Mutational analysis of a minibinder against acylphosphatase

The target was an acylphosphatase from Pseudomonadota, with the sequence: MNTSPAVRRLLVSGLVQGVGYRHATTVVAARLAVHGWVRNLADGRVEVAVWGEAEAVARLIAWTRQGPPAGRVDGVLVEEGPAAWSGAATGFVQRPTAAGPEAL

The starting minibinder had the sequence: LNLNFDFEKYPGASAEELIHAINAQADAEDYTEEEREQARREGINLDGYSADFERLIMSALREQGFSAEEVEEAFDRIAARALQ

A model of the two together, with the target as the first chain:
Amino acid sequence: MNTSPAVRRLLVSGLVQGVGYRHATTVVAARLAVHGWVRNLADGRVEVAVWGEAEAVARLIAWTRQGPPAGRVDGVLVEEGPAAWSGAATGFVQRPTAAGPEAL
Amino acid sequence: LNLNFDFEKYPGASAEELIHAINAQADAEDYTEEEREQARREGINLDGYSADFERLIMSALREQGFSAEEVEEAFDRIAARALQ
């Protein structure tokens, strides 16, 4: 049985800003009990950091490929996130818009 | 602070449809730092996910006639789409 948390960074492209993406991601993340954060990037993408139980993280990733009804997801790049994320904080929050993605 | 949401534009909408519309409006709005500070003084967190924002949605939908159960089911249905 997998006891280590999954830690992922997602970069979401498409019509994904101004359509409720971050708010809906937050609703879903809370219900799945995963941790992390979501924010807009200056280039129009949405960045998600997510960690938690592997199946729950996989479910969040699947949701991010669909997105809310007002948007259109063109792609989701999924990368391993740094293990240190999973030890730092609990909860799932929105962060301010950033100029670029978190350095991994 | 209130949602500043016009429910009359969404006649007959389900709670789930209203939650999505409220989220889209909030996501499209350009909150200034002053507006964020005012929300914090009122105990409302606009800077990230919070039970406070869900509480505002619940209160607003209850005022429109939805039961607490209907609103919670709508949030759960939004999350359940992650299973599809």

All structures and binding effects described here were predicted by computation, and none was measured.

The first mutant, D47I, replaced an aspartate in binder helix 3 that only grazed target Gln94. It was disfavored by the calculation and discarded. No reliable binding pose emerged, which the marginal contact of Asp47 did not explain.

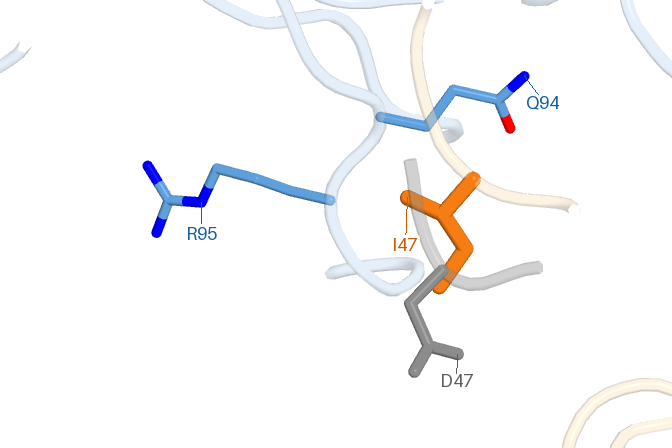
The D47I site beside target Gln94 and Arg95, with the old side chain in gray, the new one in orange and target residues in blue. Only one of the repeated predictions is pictured each time, with dashes for its possible hydrogen bonds; the text counts only contacts that most of the models share.

A24V enlarged a helix 1 alanine that rested on target Val19. Predicted binding was essentially unchanged, and the starting design remained the current lead. Valine met the same residue, while binder Asp27 stopped packing against target His23, so the added bulk apparently brought no net benefit.

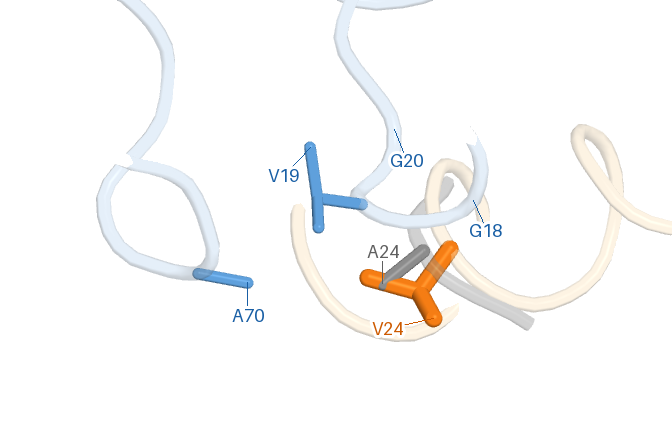
A24V with target Gly18, Val19, Gly20 and Ala70.

D27Q+Y49A+E54Q altered two helices. In helix 1, Asp27 had hydrogen-bonded to the target backbone from Gly18 to Tyr21 and formed a salt bridge with target Arg22. In helix 3, Tyr49 had touched target Thr26, and Glu54 had paired with target Arg31. The result was a large predicted loss. The mutant could not be placed reliably, plausibly because it lacked the charges facing these arginines, although no mutation was tested alone.

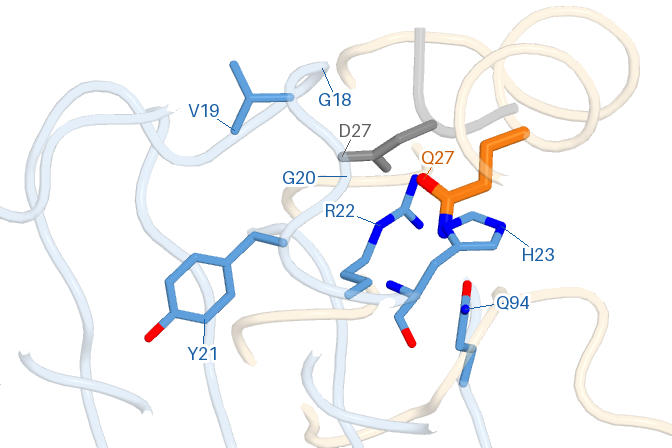
D27Q laid onto the earlier design's pose, with target residues Gly18 to His23.

G48F+F53N changed helix 3, where Gly48 lay at the fringe of target Gln94 and Phe53 sat against target His23. The calculation disfavored the pair and gave no dependable complex. Either crowding at position 48 or removal of the aromatic ring at position 53 could have been responsible.

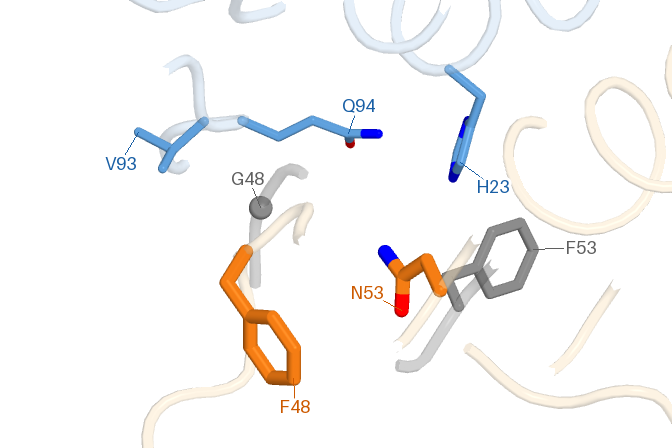
G48F+F53N with target His23, Val93 and Gln94.

R81F replaced a helix 4 arginine that brushed target Gln66. It produced a predicted gain and became the current lead. Phe81 lay against target Ala62 and Trp63, a nonpolar surface that probably suited a ring better than a charged group. Nearby, binder Ala82 shifted from target Trp63 to Leu32 and Arg59, and binder Leu83 from target Arg59 to Arg31.

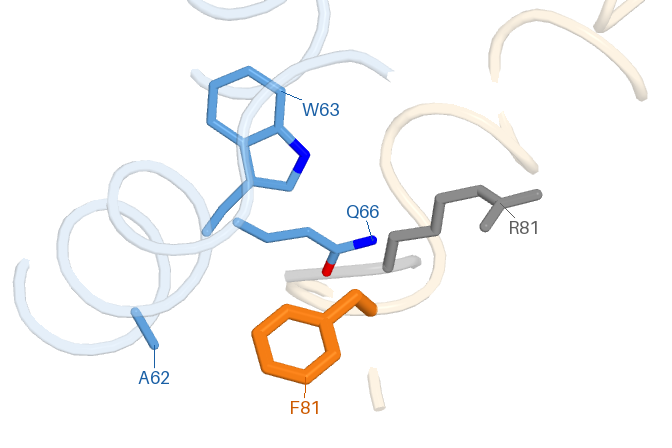
R81F with target Ala62, Trp63 and Gln66.

I78E put a carboxylate in helix 4 where isoleucine had contacted target Val27. This mutant was strongly disfavored by the calculation. It had no well-defined pose, consistent with the cost of stripping water from a charge next to a hydrophobic side chain.

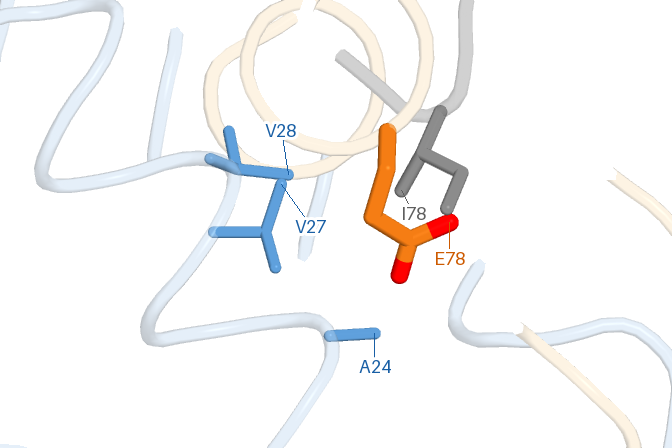
I78E laid onto the earlier design's pose, with target Ala24, Val27 and Val28.

F75L exchanged another helix 4 partner of target Val27 for a smaller hydrophobic residue. A predicted loss followed. Leucine still reached target Val27 and also touched Arg31, so the contacts alone did not account for the result; the broader phenyl ring may have filled the space better.

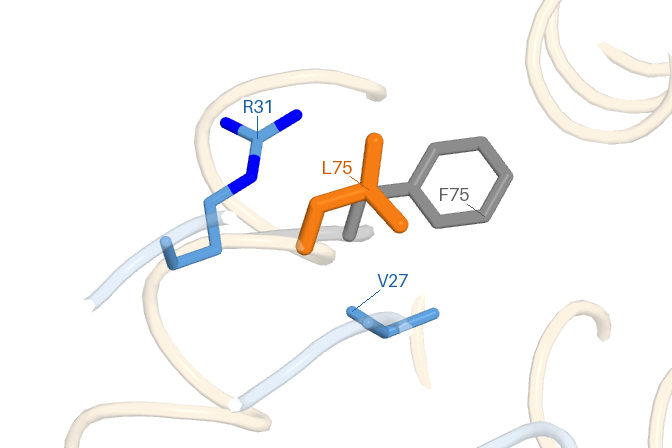
F75L with target Val27 and Arg31.

A24V+A79G combined the earlier mutation facing target Val19 with removal of a helix 4 methyl group that touched target Val28 and Arg31. The combination was disfavored by the calculation. Val24 kept its partner, but Gly79 scarcely reached the target, and binder Tyr49, Phe81 and Leu83 lost packing against target Val27, Ala62 and Arg31, respectively. Since A24V had been neutral in the starting design, the likelier cause was glycine, which offers less surface and tends to destabilize helices.

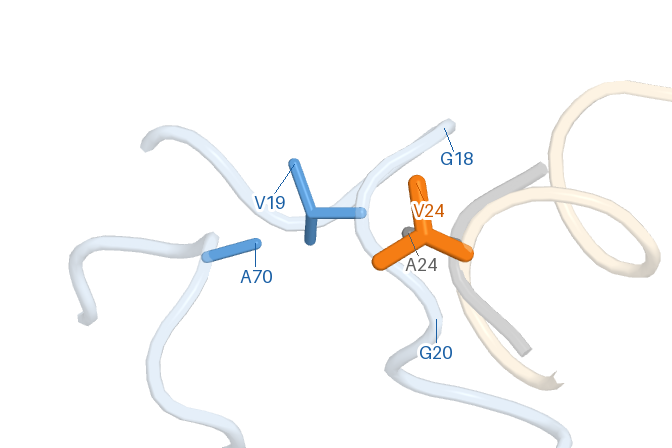
The A24V site of this double mutant, with target Gly18, Val19, Gly20 and Ala70.

F75H+F81Y+A82T added polar groups along helix 4. The original residues had contacted target Val27, target Ala62 and Trp63, and target Leu32 and Arg59, respectively. The predicted loss was large, and no trustworthy pose remained. A more polar face probably matched this largely hydrophobic surface poorly, though the individual effects could not be separated.

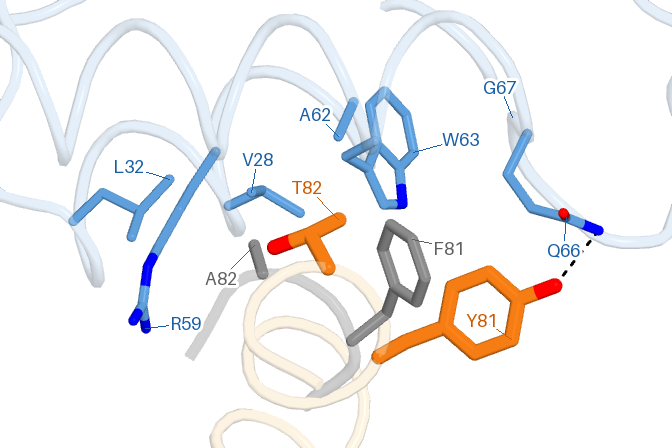
F81Y and A82T with target Leu32, Arg59, Ala62 and Trp63.

A79L lengthened the helix 4 side chain lying against target Val28 and Arg31. The calculation strongly disfavored it and found no convincing bound arrangement. Together with the glycine mutant, this suggested a tight space that accepted a methyl group but had no room for leucine.

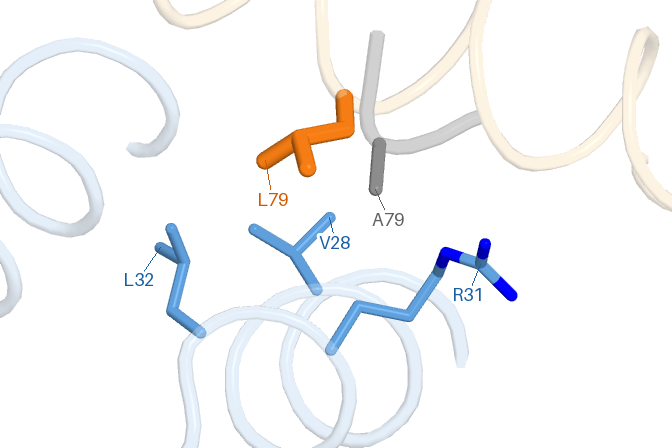
A79L with target Val28, Arg31 and Leu32.

A24P+F75V+F81Y changed the binder's contacts with target Val19, with Val27, and with Ala62 and Trp63. A large predicted loss resulted, leaving the R81F design as the current lead. The binding mode became uncertain. Proline may have distorted helix 1, valine may have been too short, or the tyrosine hydroxyl may have been poorly accommodated.

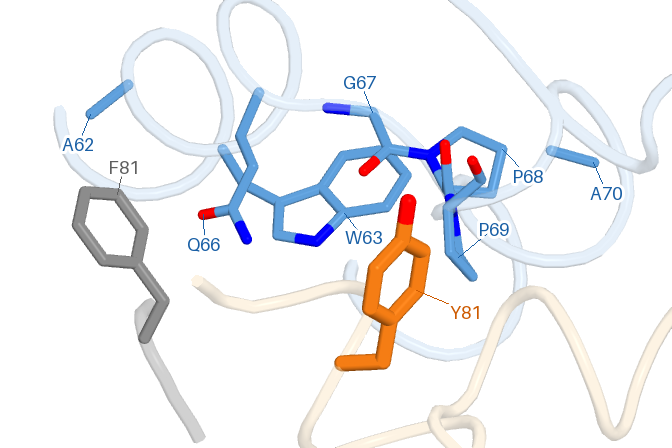
F81Y laid onto the earlier design's pose, with target Ala62, Trp63 and Gln66 to Ala70.

In A24M+G48A+F75M, the replaced residues had rested on target Val19, skimmed target Gln94 and contacted target Val27, respectively. This mutant was disfavored by the calculation. Met24 extended to target Ala70 and Met75 to target Arg31, each keeping its former partner, while Ala48 made no lasting contact. Binder Ala82 traded target Leu32 for Trp63, and binder Ile78 and Leu83 parted from target Val27 and Arg31. Disturbed packing along helix 4 may have outweighed the reach of the methionines.

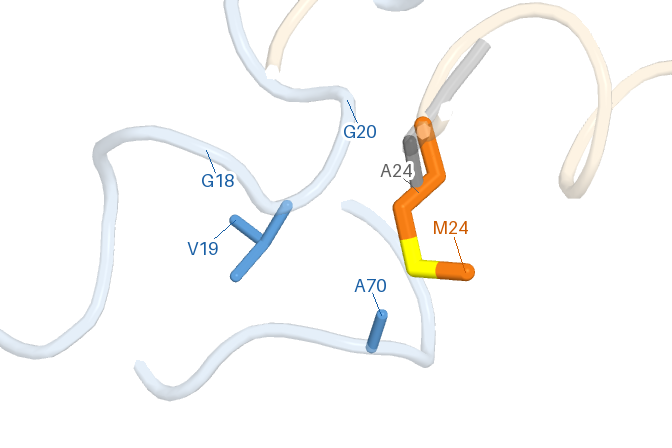
A24M with target Gly18, Val19, Gly20 and Ala70.

N23F+S50I made two polar positions hydrophobic. Asn23 in helix 1 had leaned on target His23, whereas Ser50 in helix 3 had no persistent partner. The calculation favored this mutant, which became the current lead. Phe23 spread across target His23, Ala24 and Val27, and Ile50 met target His23 and Thr26. Binder His20 gained target Pro68, although binder Tyr49 lost target Thr26 and Val27. Fuller nonpolar coverage of this target helix was a plausible explanation.

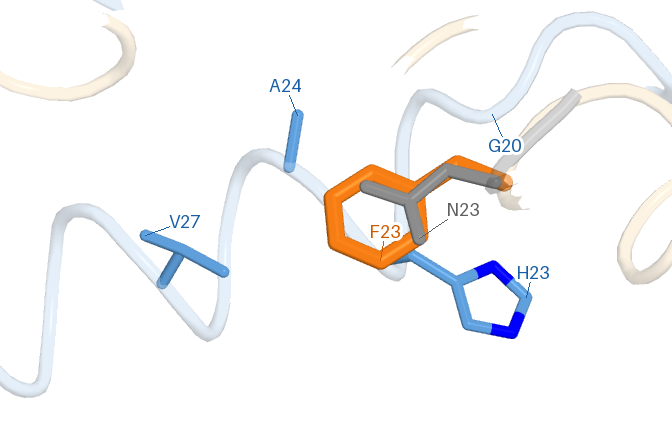
N23F with target Gly20, His23, Ala24 and Val27.

I50S restored serine where isoleucine had touched target His23 and Thr26. The prediction hardly moved, and the current lead kept Ile50. Ser50 had no stable contact and binder Glu54 lost its salt bridge to target Arg31, but binder Tyr49 returned to target Thr26 and Val27, perhaps in compensation. This reversion pointed to N23F as the main source of the preceding gain.

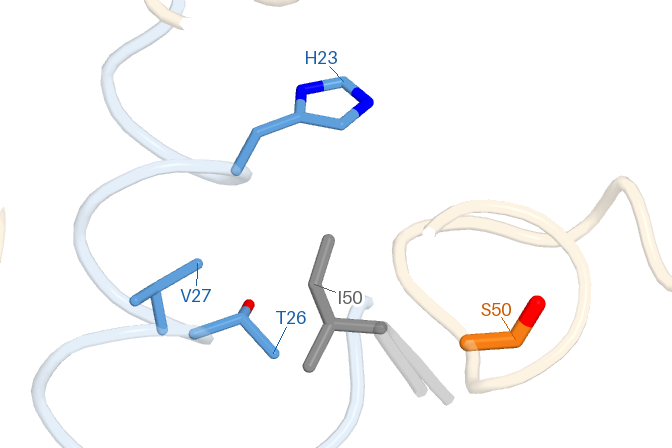
I50S with target His23, Thr26 and Val27.

D27T removed the helix 1 carboxylate that bonded to the backbone of target Gly18, Val19 and Gly20 and paired with target Arg22. The outcome was a predicted loss. Threonine merely rested against Arg22, without the hydrogen bonds or salt bridge. A neutral hydroxyl presumably could not replace an anion suited both to a loop of backbone amides and to the adjacent positive charge.

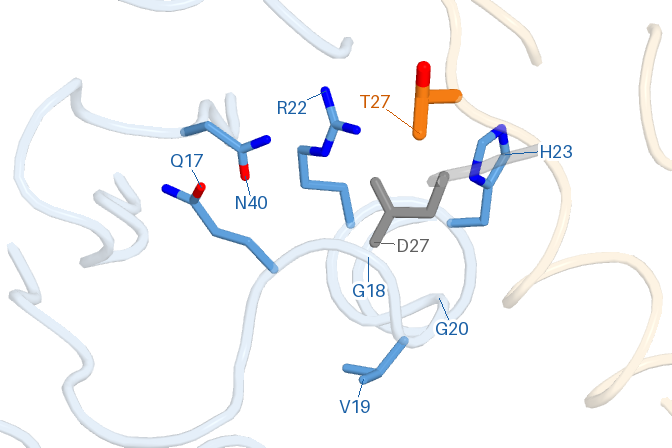
D27T with target Gly18, Val19, Gly20, Arg22 and His23.

A26L+E29L+F81K changed a helix 1 alanine against target His23, a loop glutamate with no regular partner, and the phenylalanine on target Ala62 and Trp63. The set gave a predicted gain and was carried forward whole. Leu26 retained the His23 contact, while the Leu29 and Lys81 side chains had no consistent partners. Binder Phe23 reached target Gly20, and binder Asp27 added hydrogen bonds with target Arg22 and His23. Binder Ile50 lost target Thr26, and binder Ala82 lost a backbone hydrogen bond with target Arg59. Better seating of helix 1 may have outweighed the loss of the ring, but no single mutation could be credited.

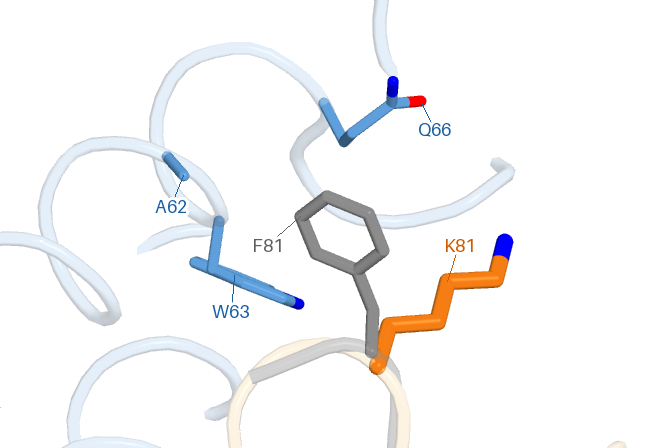
F81K with target Ala62, Trp63 and Gln66.

R36M replaced a helix 2 arginine lying against target Pro96. It was favored by the calculation and entered the current lead. Methionine kept that contact, and the neighboring binder loop engaged: Leu29 formed a backbone hydrogen bond with target Arg22, while Tyr31 met target Pro96 and bonded backbone to backbone with target Thr97. Binder Asp27 lost its hydrogen bond to target His23. An uncharged side chain probably suited the proline better and let the loop approach.

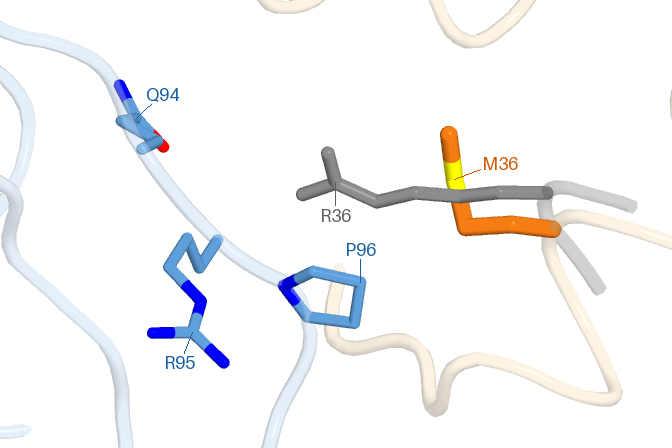
R36M with target Gln94, Arg95 and Pro96.

The best design overall was N23F+A26L+E29L+R36M+S50I+F81K, with position 81 having passed from arginine through phenylalanine to lysine. It showed a large predicted gain over the start and a confidently modelled interface. Its sequence was: LNLNFDFEKYPGASAEELIHAIFAQLDALDYTEEEMEQARREGINLDGYIADFERLIMSALREQGFSAEEVEEAFDRIAAKALQ

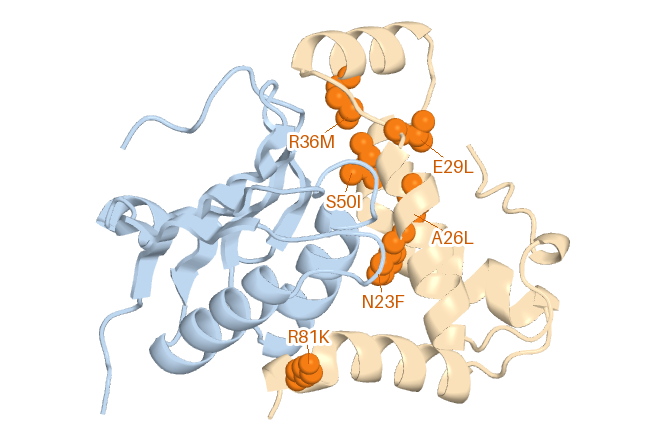
The whole final complex, with the target in pale blue, the binder in pale orange and side chains that differ from the start as orange spheres.

Taken together, the predictions favored a binder with an acidic anchor flanked by hydrophobic packing. The anchor was Asp27, which engaged the target backbone from Gly18 to Tyr21 and the charge of target Arg22. Beside it, phenylalanine was favored at binder position 23, covering target Gly20, His23, Ala24 and Val27, with binder Leu26 and Phe53 also enclosing His23. In helix 4, the predictions preferred phenylalanine at 75, nonpolar isoleucine at 78 and alanine at 79. Binder Glu54, Glu72 and Asp76 surrounded target Arg31 with negative charge, though their separate contributions were untested. Methionine was favored at binder position 36, against target Pro96, with the adjacent loop bonding to target Thr97.

Other binder positions appeared more permissive: 24 accepted alanine or valine, 50 accepted serine or isoleucine, and 81 benefited from phenylalanine but held lysine within a favored combination. The predictions argued against neutralizing Asp27, placing a charge at 78, changing the size of Ala79, replacing Phe75 with smaller residues, or exchanging Asp47 for isoleucine despite its marginal contact with the target.